Shaping a nanobody against ComFB

An exposed valine on a helix of ComFB, a competence protein from Syntrophomonadaceae, lay at the centre of the site, with three side chains of the starting nanobody gathered around it.

Target sequence: MEYKLCNIAEQLVWQEIDNVLEQKPDACGCDKCRADIAAYALNKVKPQYVVSRKGEVFARTQSLENSFRVGLLVAITEAVEIVTAYPRHE

Starting nanobody: EVQLQASGGGFVQPGGSLRLSCAASGSLSSIKAVGWFRQAPGKEREFVSAIILSRIDISYYADSVKGRFTISRDNSKNTVYLQMNSLRAEDTATYYCAPITAQPYDSDYLYWGQGTQVTVSS

The predicted pose of the binder on its target:
Amino acid sequence: MEYKLCNIAEQLVWQEIDNVLEQKPDACGCDKCRADIAAYALNKVKPQYVVSRKGEVFARTQSLENSFRVGLLVAITEAVEIVTAYPRHE
Amino acid sequence: EVQLQASGGGFVQPGGSLRLSCAASGSLSSIKAVGWFRQAPGKEREFVSAIILSRIDISYYADSVKGRFTISRDNSKNTVYLQMNSLRAEDTATYYCAPITAQPYDSDYLYWGQGTQVTVSS
């Protein structure tokens, strides 16, 4: 079957975590903290399922992607504050 | 509810600067984030910049404006600013500001007022 279901939020979250961490010098950027941040943020946003074909996964509708991307940044910022206060890597 | 109003547009030559203001009718503390968007004639609205209002503000920029534009806030004036430097003809558009939630859709911004026109031409 050439069709796959893909949640765009999961791919975007990784791209945006670094943007937030660069602006928060207290935050931990280790793999565990990054995963905790991603999980927290993804549970706060609406999933963005799309169908992909032949491995092409991101037909970018400019307006939807931009609006969702900023909302995702809000969720990531909240997640970084929580993970920074209660790190689970140590 | 808090309303946001964009202002500060105008005519400017390429390489010039403008500062846009996004004034809130109430306290900015009730808003999690403010975004700037722009729309040129015949094009879809595009994201410009956002500020996430937290203990340490988080600024985010579209690639096309990174390094030229700076977003900031002044809580004493309940206002978010967009400082636009090194302006280019491609920056010509109507600029809008709007509050942002974790689940935004473009239709949610249709109710938050008029934009401010920025025109960059020689």

Structures and outcomes alike were computed, so every verdict on binding is a prediction from a modelled interface. Numbering runs sequentially along each chain, without an antibody scheme.

That valine, Val70, met the binder's Phe47, Ala50 and Ile100. CDR2 covered the target's Leu73, Val74 and Thr77, while CDR3 reached toward its Lys46 and Leu64. Each step mutated the best design so far, called the parent.

Step 1 changed arginine 55 to serine and proline 104 to asparagine, which presumably made the binder far superior to the parent. In CDR2, Arg55 had only grazed the target's Glu81, whereas Ser55 hydrogen-bonded to both Glu81 and Lys24. A short hydroxyl side chain seemed to suit this charged edge. In CDR3, Asn104 gave up the proline's packing on the target's Ser67 and Gly71, but neighbouring Tyr105 picked up Ser67 and Phe68. Both mutations were carried forward, with their separate contributions unknown.

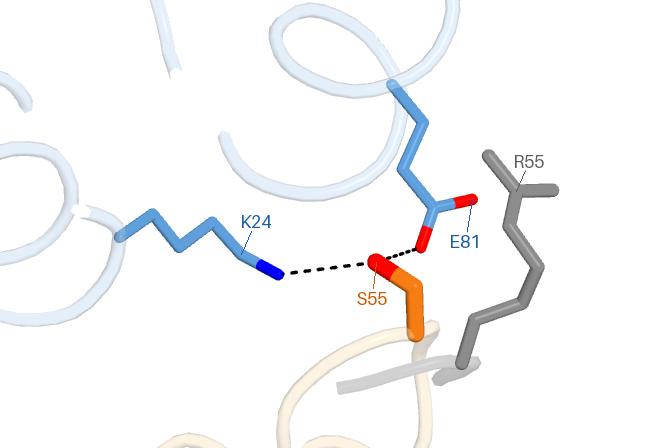
Arginine 55 to serine beside Lys24 and Glu81, with the old side chain gray, the new one orange and target residues blue. Only one of the repeated predictions is pictured each time, with dashes for its possible hydrogen bonds; some don't hold up in repeat predictions, and the text doesn't count them.

Step 2 took tyrosine 105 to histidine, and the predicted bottom line was poorer binding. The tyrosine had lain against the target's Ser67, Phe68 and Gly71, with a backbone hydrogen bond to Ser67. Histidine kept only Phe68, its smaller, more polar ring probably covering too little of this patch. Tyrosine stayed.

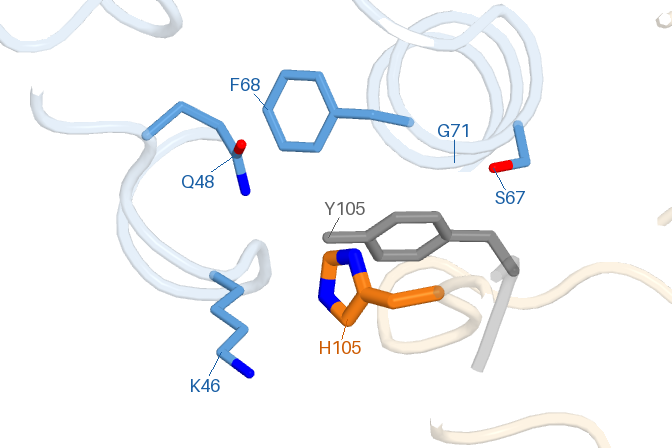
Tyrosine 105 to histidine, with the target's Lys46, Gln48, Ser67, Phe68 and Gly71.

Step 3 combined serine 54 to arginine with tyrosine 105 to leucine, and in the model the variant looked like a worse binder than the parent. Arg54 traded hydrogen bonds to the target's Lys24 and Glu81 for salt bridges to Glu78 and Glu81. Leu105 retained the tyrosine's packing partners but lost the backbone bond to Ser67. Exposed salt bridges often yield little, and these evidently did not rescue the pair, which was dropped.

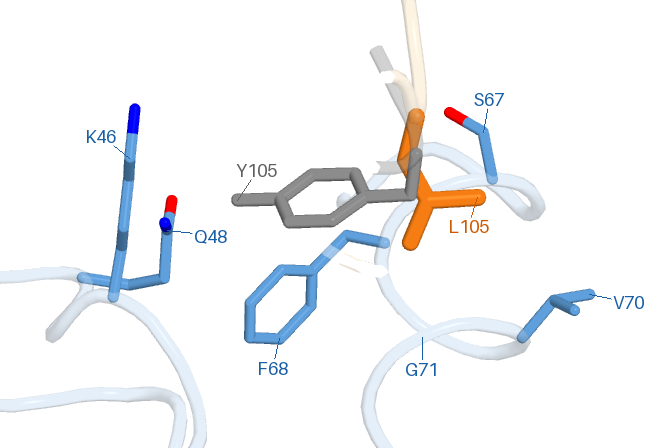
Tyrosine 105 to leucine, near the target's Ser67, Phe68, Val70 and Gly71.

In step 4, with isoleucine 52 to valine and tyrosine 105 to leucine, the computed interaction lost strength against the parent. Val52 still reached the target's Leu73, Val74 and Thr77, but Leu105 held only Phe68. Given the histidine result, position 105 was the likelier cause, though valine was not tested alone. Neither was kept.

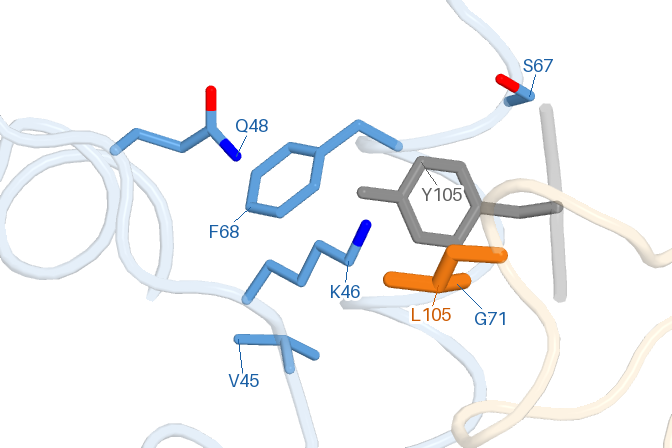
Tyrosine 105 to leucine, among target residues including Lys46, Ser67, Phe68 and Gly71.

Step 5, threonine 101 to serine, presumably left binding on par with the parent. This CDR3 threonine had only brushed the target's Gly71 and Val74, and serine brushed Gly71 alone. The methyl group apparently did little, and the parent stood.

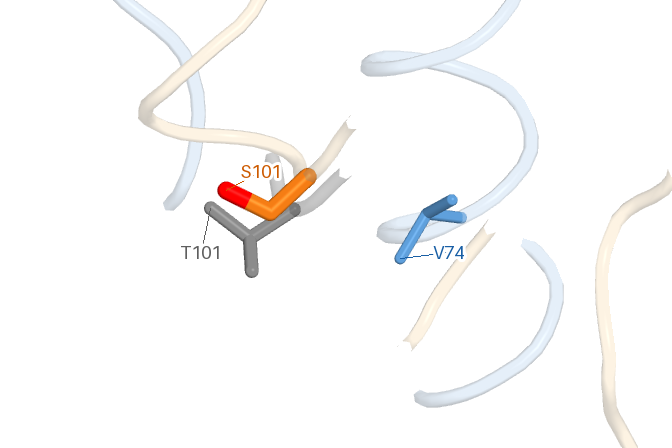
Threonine 101 to serine, with the target's Val74.

For step 6, aspartate 57 to lysine, the prediction came down to improved binding. Both side chains merely skimmed the target's Gln23, so direct contact did not explain it. Its CDR2 neighbours did gain packing, Ile56 on the target's Val20 and Val80, and Ile58 on Leu73. The charge reversal may have let the loop settle closer. Lys57 joined the parent.

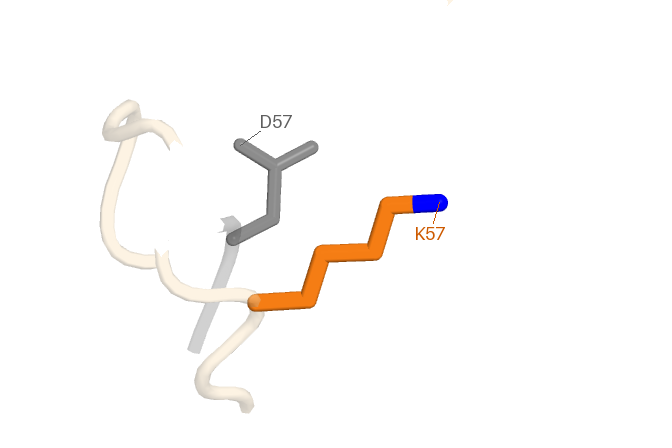
Aspartate 57 to lysine, with no target residue close enough to be drawn.

Step 7 brought alanine 33 to tyrosine, isoleucine 52 to valine and alanine 102 to glycine, and the variant looked like a far worse binder in prediction. It could not be placed reliably on the target. In the parent, Ala33 had sat just within reach of the target's Val70 and Val74, Ile52 against Leu73 and Thr77, and Ala102 against Lys44. A tyrosine crowding the helix was a plausible but unproven cause. All three were discarded.

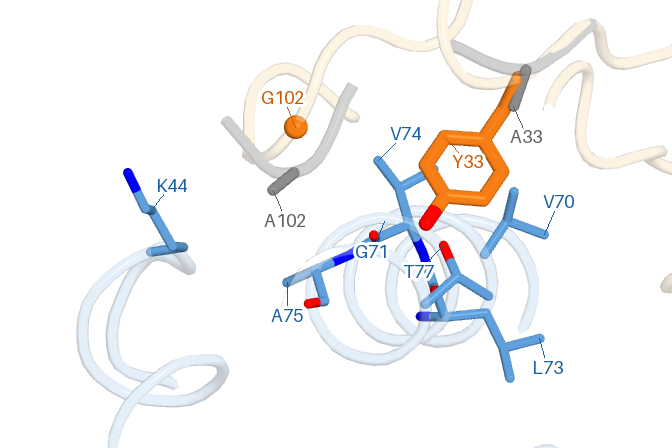
Alanine 102 to glycine and alanine 33 to tyrosine, laid onto the earlier pose, near the target's Lys44, Val70 and Val74.

With serine 54 to aspartate and isoleucine 56 to arginine in step 8, the modelled interaction lost a great deal of strength. Ile56 had nestled among the target's Val20, Lys24, Thr77 and Val80, whereas arginine reached only Gln23. Position 54 was marginal before and after. Farther off, the binder's Phe47 left the target's Ser63, and its Asp106 came close to the like-charged Glu65. Losing the hydrophobic anchor probably mattered most, and the pair was rejected.

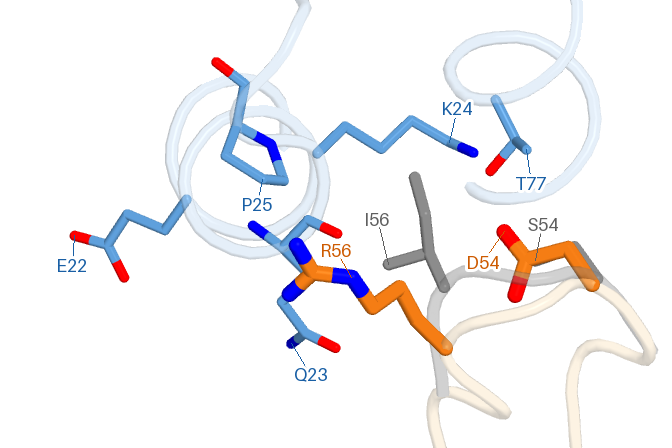
Isoleucine 56 to arginine and serine 54 to aspartate, with the old binder laid onto the new pose, near the target's Gln23, Lys24 and Thr77.

Step 9, serine 55 to aspartate with glutamine 103 to tryptophan, presumably gave a binder about equal to the parent. Asp55 lost the hydrogen bond to the target's Glu81. Trp103 replaced hydrogen bonds to the target's Lys44 and Lys46 with packing along Lys44, Val45 and Lys46. A gain may have offset a loss, or both may have been minor. The parent was unchanged.

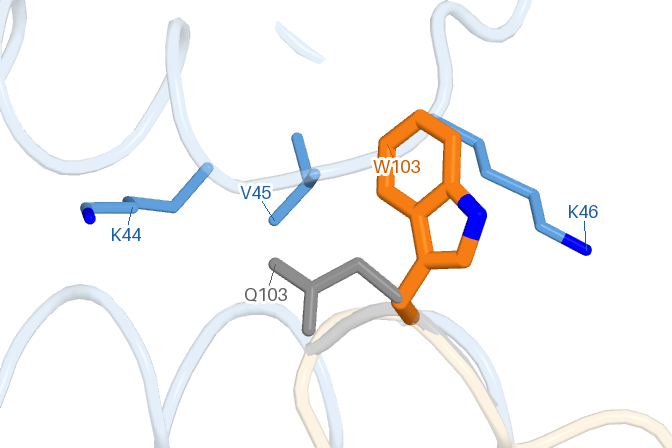
Glutamine 103 to tryptophan, beside the target's Lys44, Val45 and Lys46.

Step 10 tried threonine 101 to serine on the current parent, and the upshot was that predicted binding was essentially unaffected. Either residue made only glancing contact with the target's Gly71, and threonine remained.

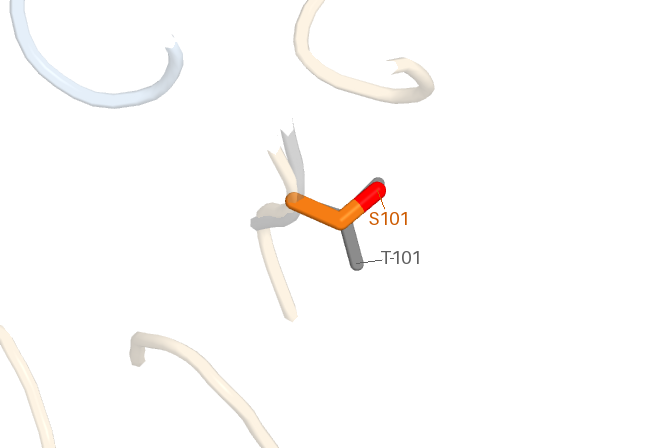
Threonine 101 to serine, with no target residue near enough to show.

In step 11, the alanine 50 to phenylalanine variant looked, as modelled, like a much worse binder than the parent. Ala50, in CDR2, had rested on the target's Val70. The ring added Leu73, but the binder's Ile52 lost that same leucine and its Phe47 lost Ser63. Extra bulk here seemed to prop the surfaces apart, so alanine stayed.

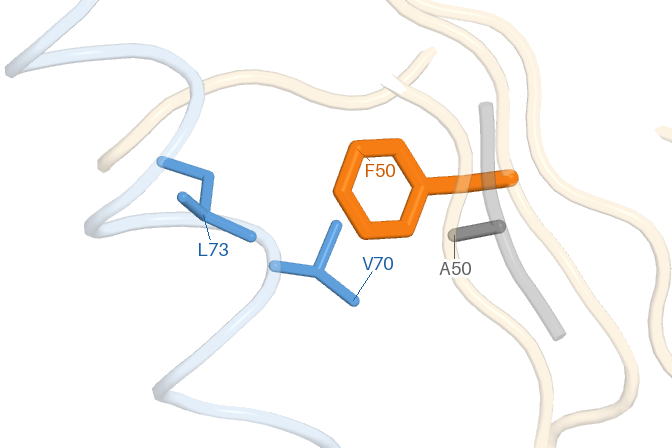
Alanine 50 to phenylalanine, with the target's Val70 and Leu73.

With lysine 32 to glycine in step 12, the computed interaction roughly kept the parent's strength. The CDR1 lysine had packed on the target's Val74 and formed a salt bridge with Glu78, while glycine scarcely reached Val74. The bridge was apparently dispensable, but removing it gained nothing and lysine was retained.

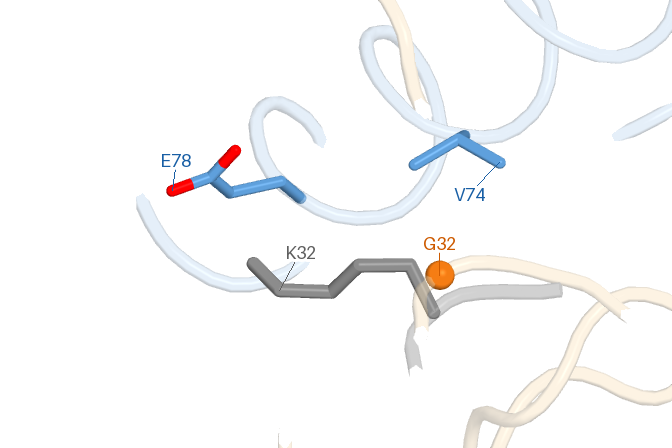
Lysine 32 to glycine, with the target's Val74 and Glu78.

Step 13 changed serine 54 to threonine, isoleucine 56 to threonine and aspartate 106 to phenylalanine, presumably making the binder far inferior to the parent. Position 54 remained peripheral. Thr56 swapped the isoleucine's broad packing for a hydrogen bond to the target's Lys24, and Phe106 lost the aspartate's contact with Leu64. As in step 8, a polar residue at 56 accompanied a large drop, though again not in isolation. None was kept.

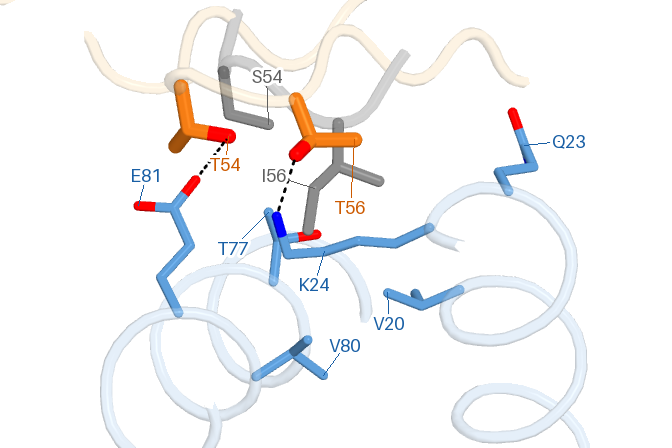
Isoleucine 56 to threonine and serine 54 to threonine, near the target's Val20, Lys24, Thr77, Val80 and Glu81.

Step 14, isoleucine 100 to glutamate, came out with poorer predicted binding. The CDR3 isoleucine had pressed on the target's Val70, whereas glutamate hovered by Gly71 and Val74, and the binder's Phe47 lost Ser63. A carboxylate presumably found no partner on this nonpolar stretch. Isoleucine stayed.

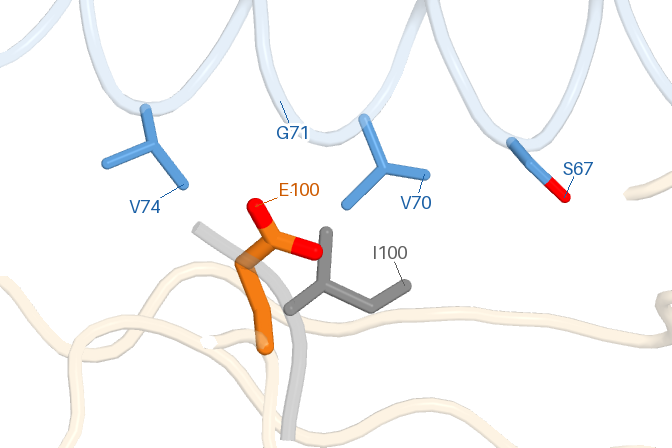
Isoleucine 100 to glutamate, with the target's Ser67, Val70, Gly71 and Val74.

Step 15 combined lysine 32 to glutamine, isoleucine 52 to histidine and isoleucine 58 to glutamate, and the variant appeared a far worse binder by computation. Gln32 still engaged the target's Glu78, and His52 lay on Leu73, Val74 and Thr77. Glu58 kept Leu73 but lost Val20 and Gln23, while the binder's Phe47 came off Ser63 and Val70. Since position 32 had tolerated glycine, the polar replacements for the two isoleucines were the likelier culprits. The set was dropped.

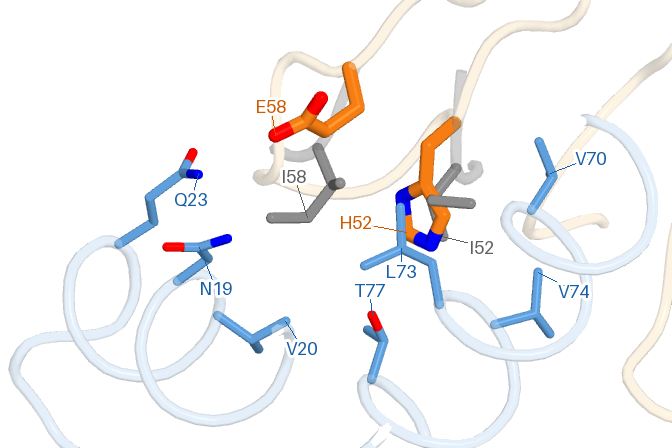
Isoleucine 52 to histidine and isoleucine 58 to glutamate, near the target's Val20, Gln23, Leu73, Val74 and Thr77.

In step 16, with alanine 50 to tryptophan and alanine 102 to asparagine, the predicted interaction weakened sharply against the parent. Trp50 still touched the target's Val70, but the pose shifted, the binder's Phe47 lost Ser63 and Val70, and Asn102 let go of Lys44. New contacts with the target's Glu81 and Lys46 did not compensate. This fitted the crowding inferred for Phe50, and neither mutation was retained.

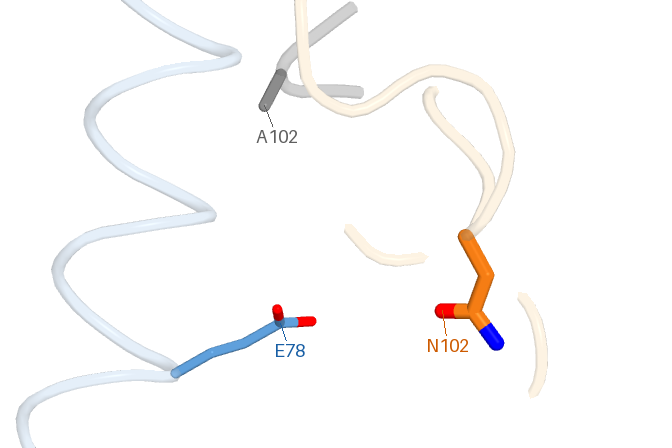
Alanine 102 to asparagine, with the old binder laid onto the new pose, beside the target's Glu78.

Step 17 changed threonine 101 to serine, serine 107 to proline and leucine 110 to phenylalanine, which presumably made the binder superior to the parent. Ser107 and Leu110 had made no lasting target contact. Pro107 now packed on the target's Leu64 and Ser67, and Phe110 grazed Ser67, although Tyr105 lost its packing there. Ser101 had twice been neutral, which pointed to the other two, with proline perhaps also stiffening CDR3. All three were kept.

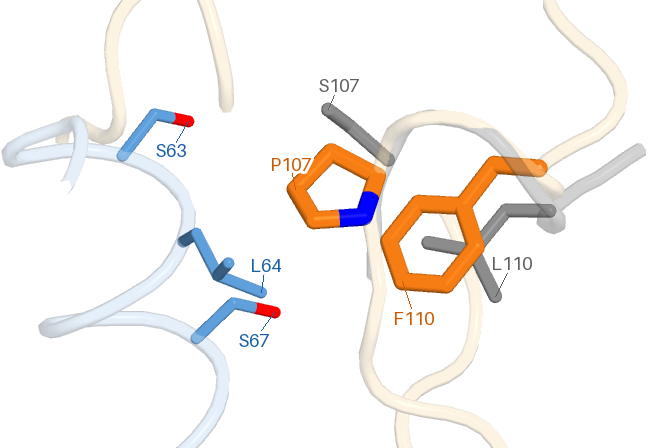
Serine 107 to proline and leucine 110 to phenylalanine, with the target's Ser63, Leu64 and Ser67.

This was the best design overall, carrying Ser55, Lys57, Ser101, Asn104, Pro107 and Phe110. Its interface was confidently modelled, and it was predicted to bind far better than the start.

Final nanobody: EVQLQASGGGFVQPGGSLRLSCAASGSLSSIKAVGWFRQAPGKEREFVSAIILSSIKISYYADSVKGRFTISRDNSKNTVYLQMNSLRAEDTATYYCAPISAQNYDPDYFYWGQGTQVTVSS

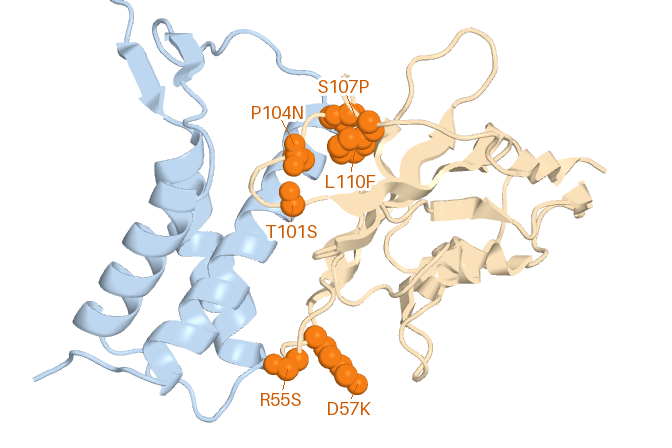
The final complex, target pale blue and binder pale orange, with side chains that differ from the start as orange spheres.

The predictions favored a close, nonpolar fit over the target's Val70, Leu73 and Val74, supplied by the binder's Phe47, Ile52, Tyr60 and Ile100 around a small Ala50. They favored isoleucines at 56 and 58 toward the target's Val20 and Val80, with Ser55 bonding to Glu81 and lysine over aspartate at 57. In CDR3, they favored Tyr105 against the target's Phe68 and, less certainly, Pro107 on Leu64. The binder's salt bridge from Lys32 and methyl group at 101 seemed optional. They disfavored aromatic bulk at 50, glutamate at 100 and smaller residues at 105, and, on the evidence of combined mutations, polar replacements for the CDR2 isoleucines.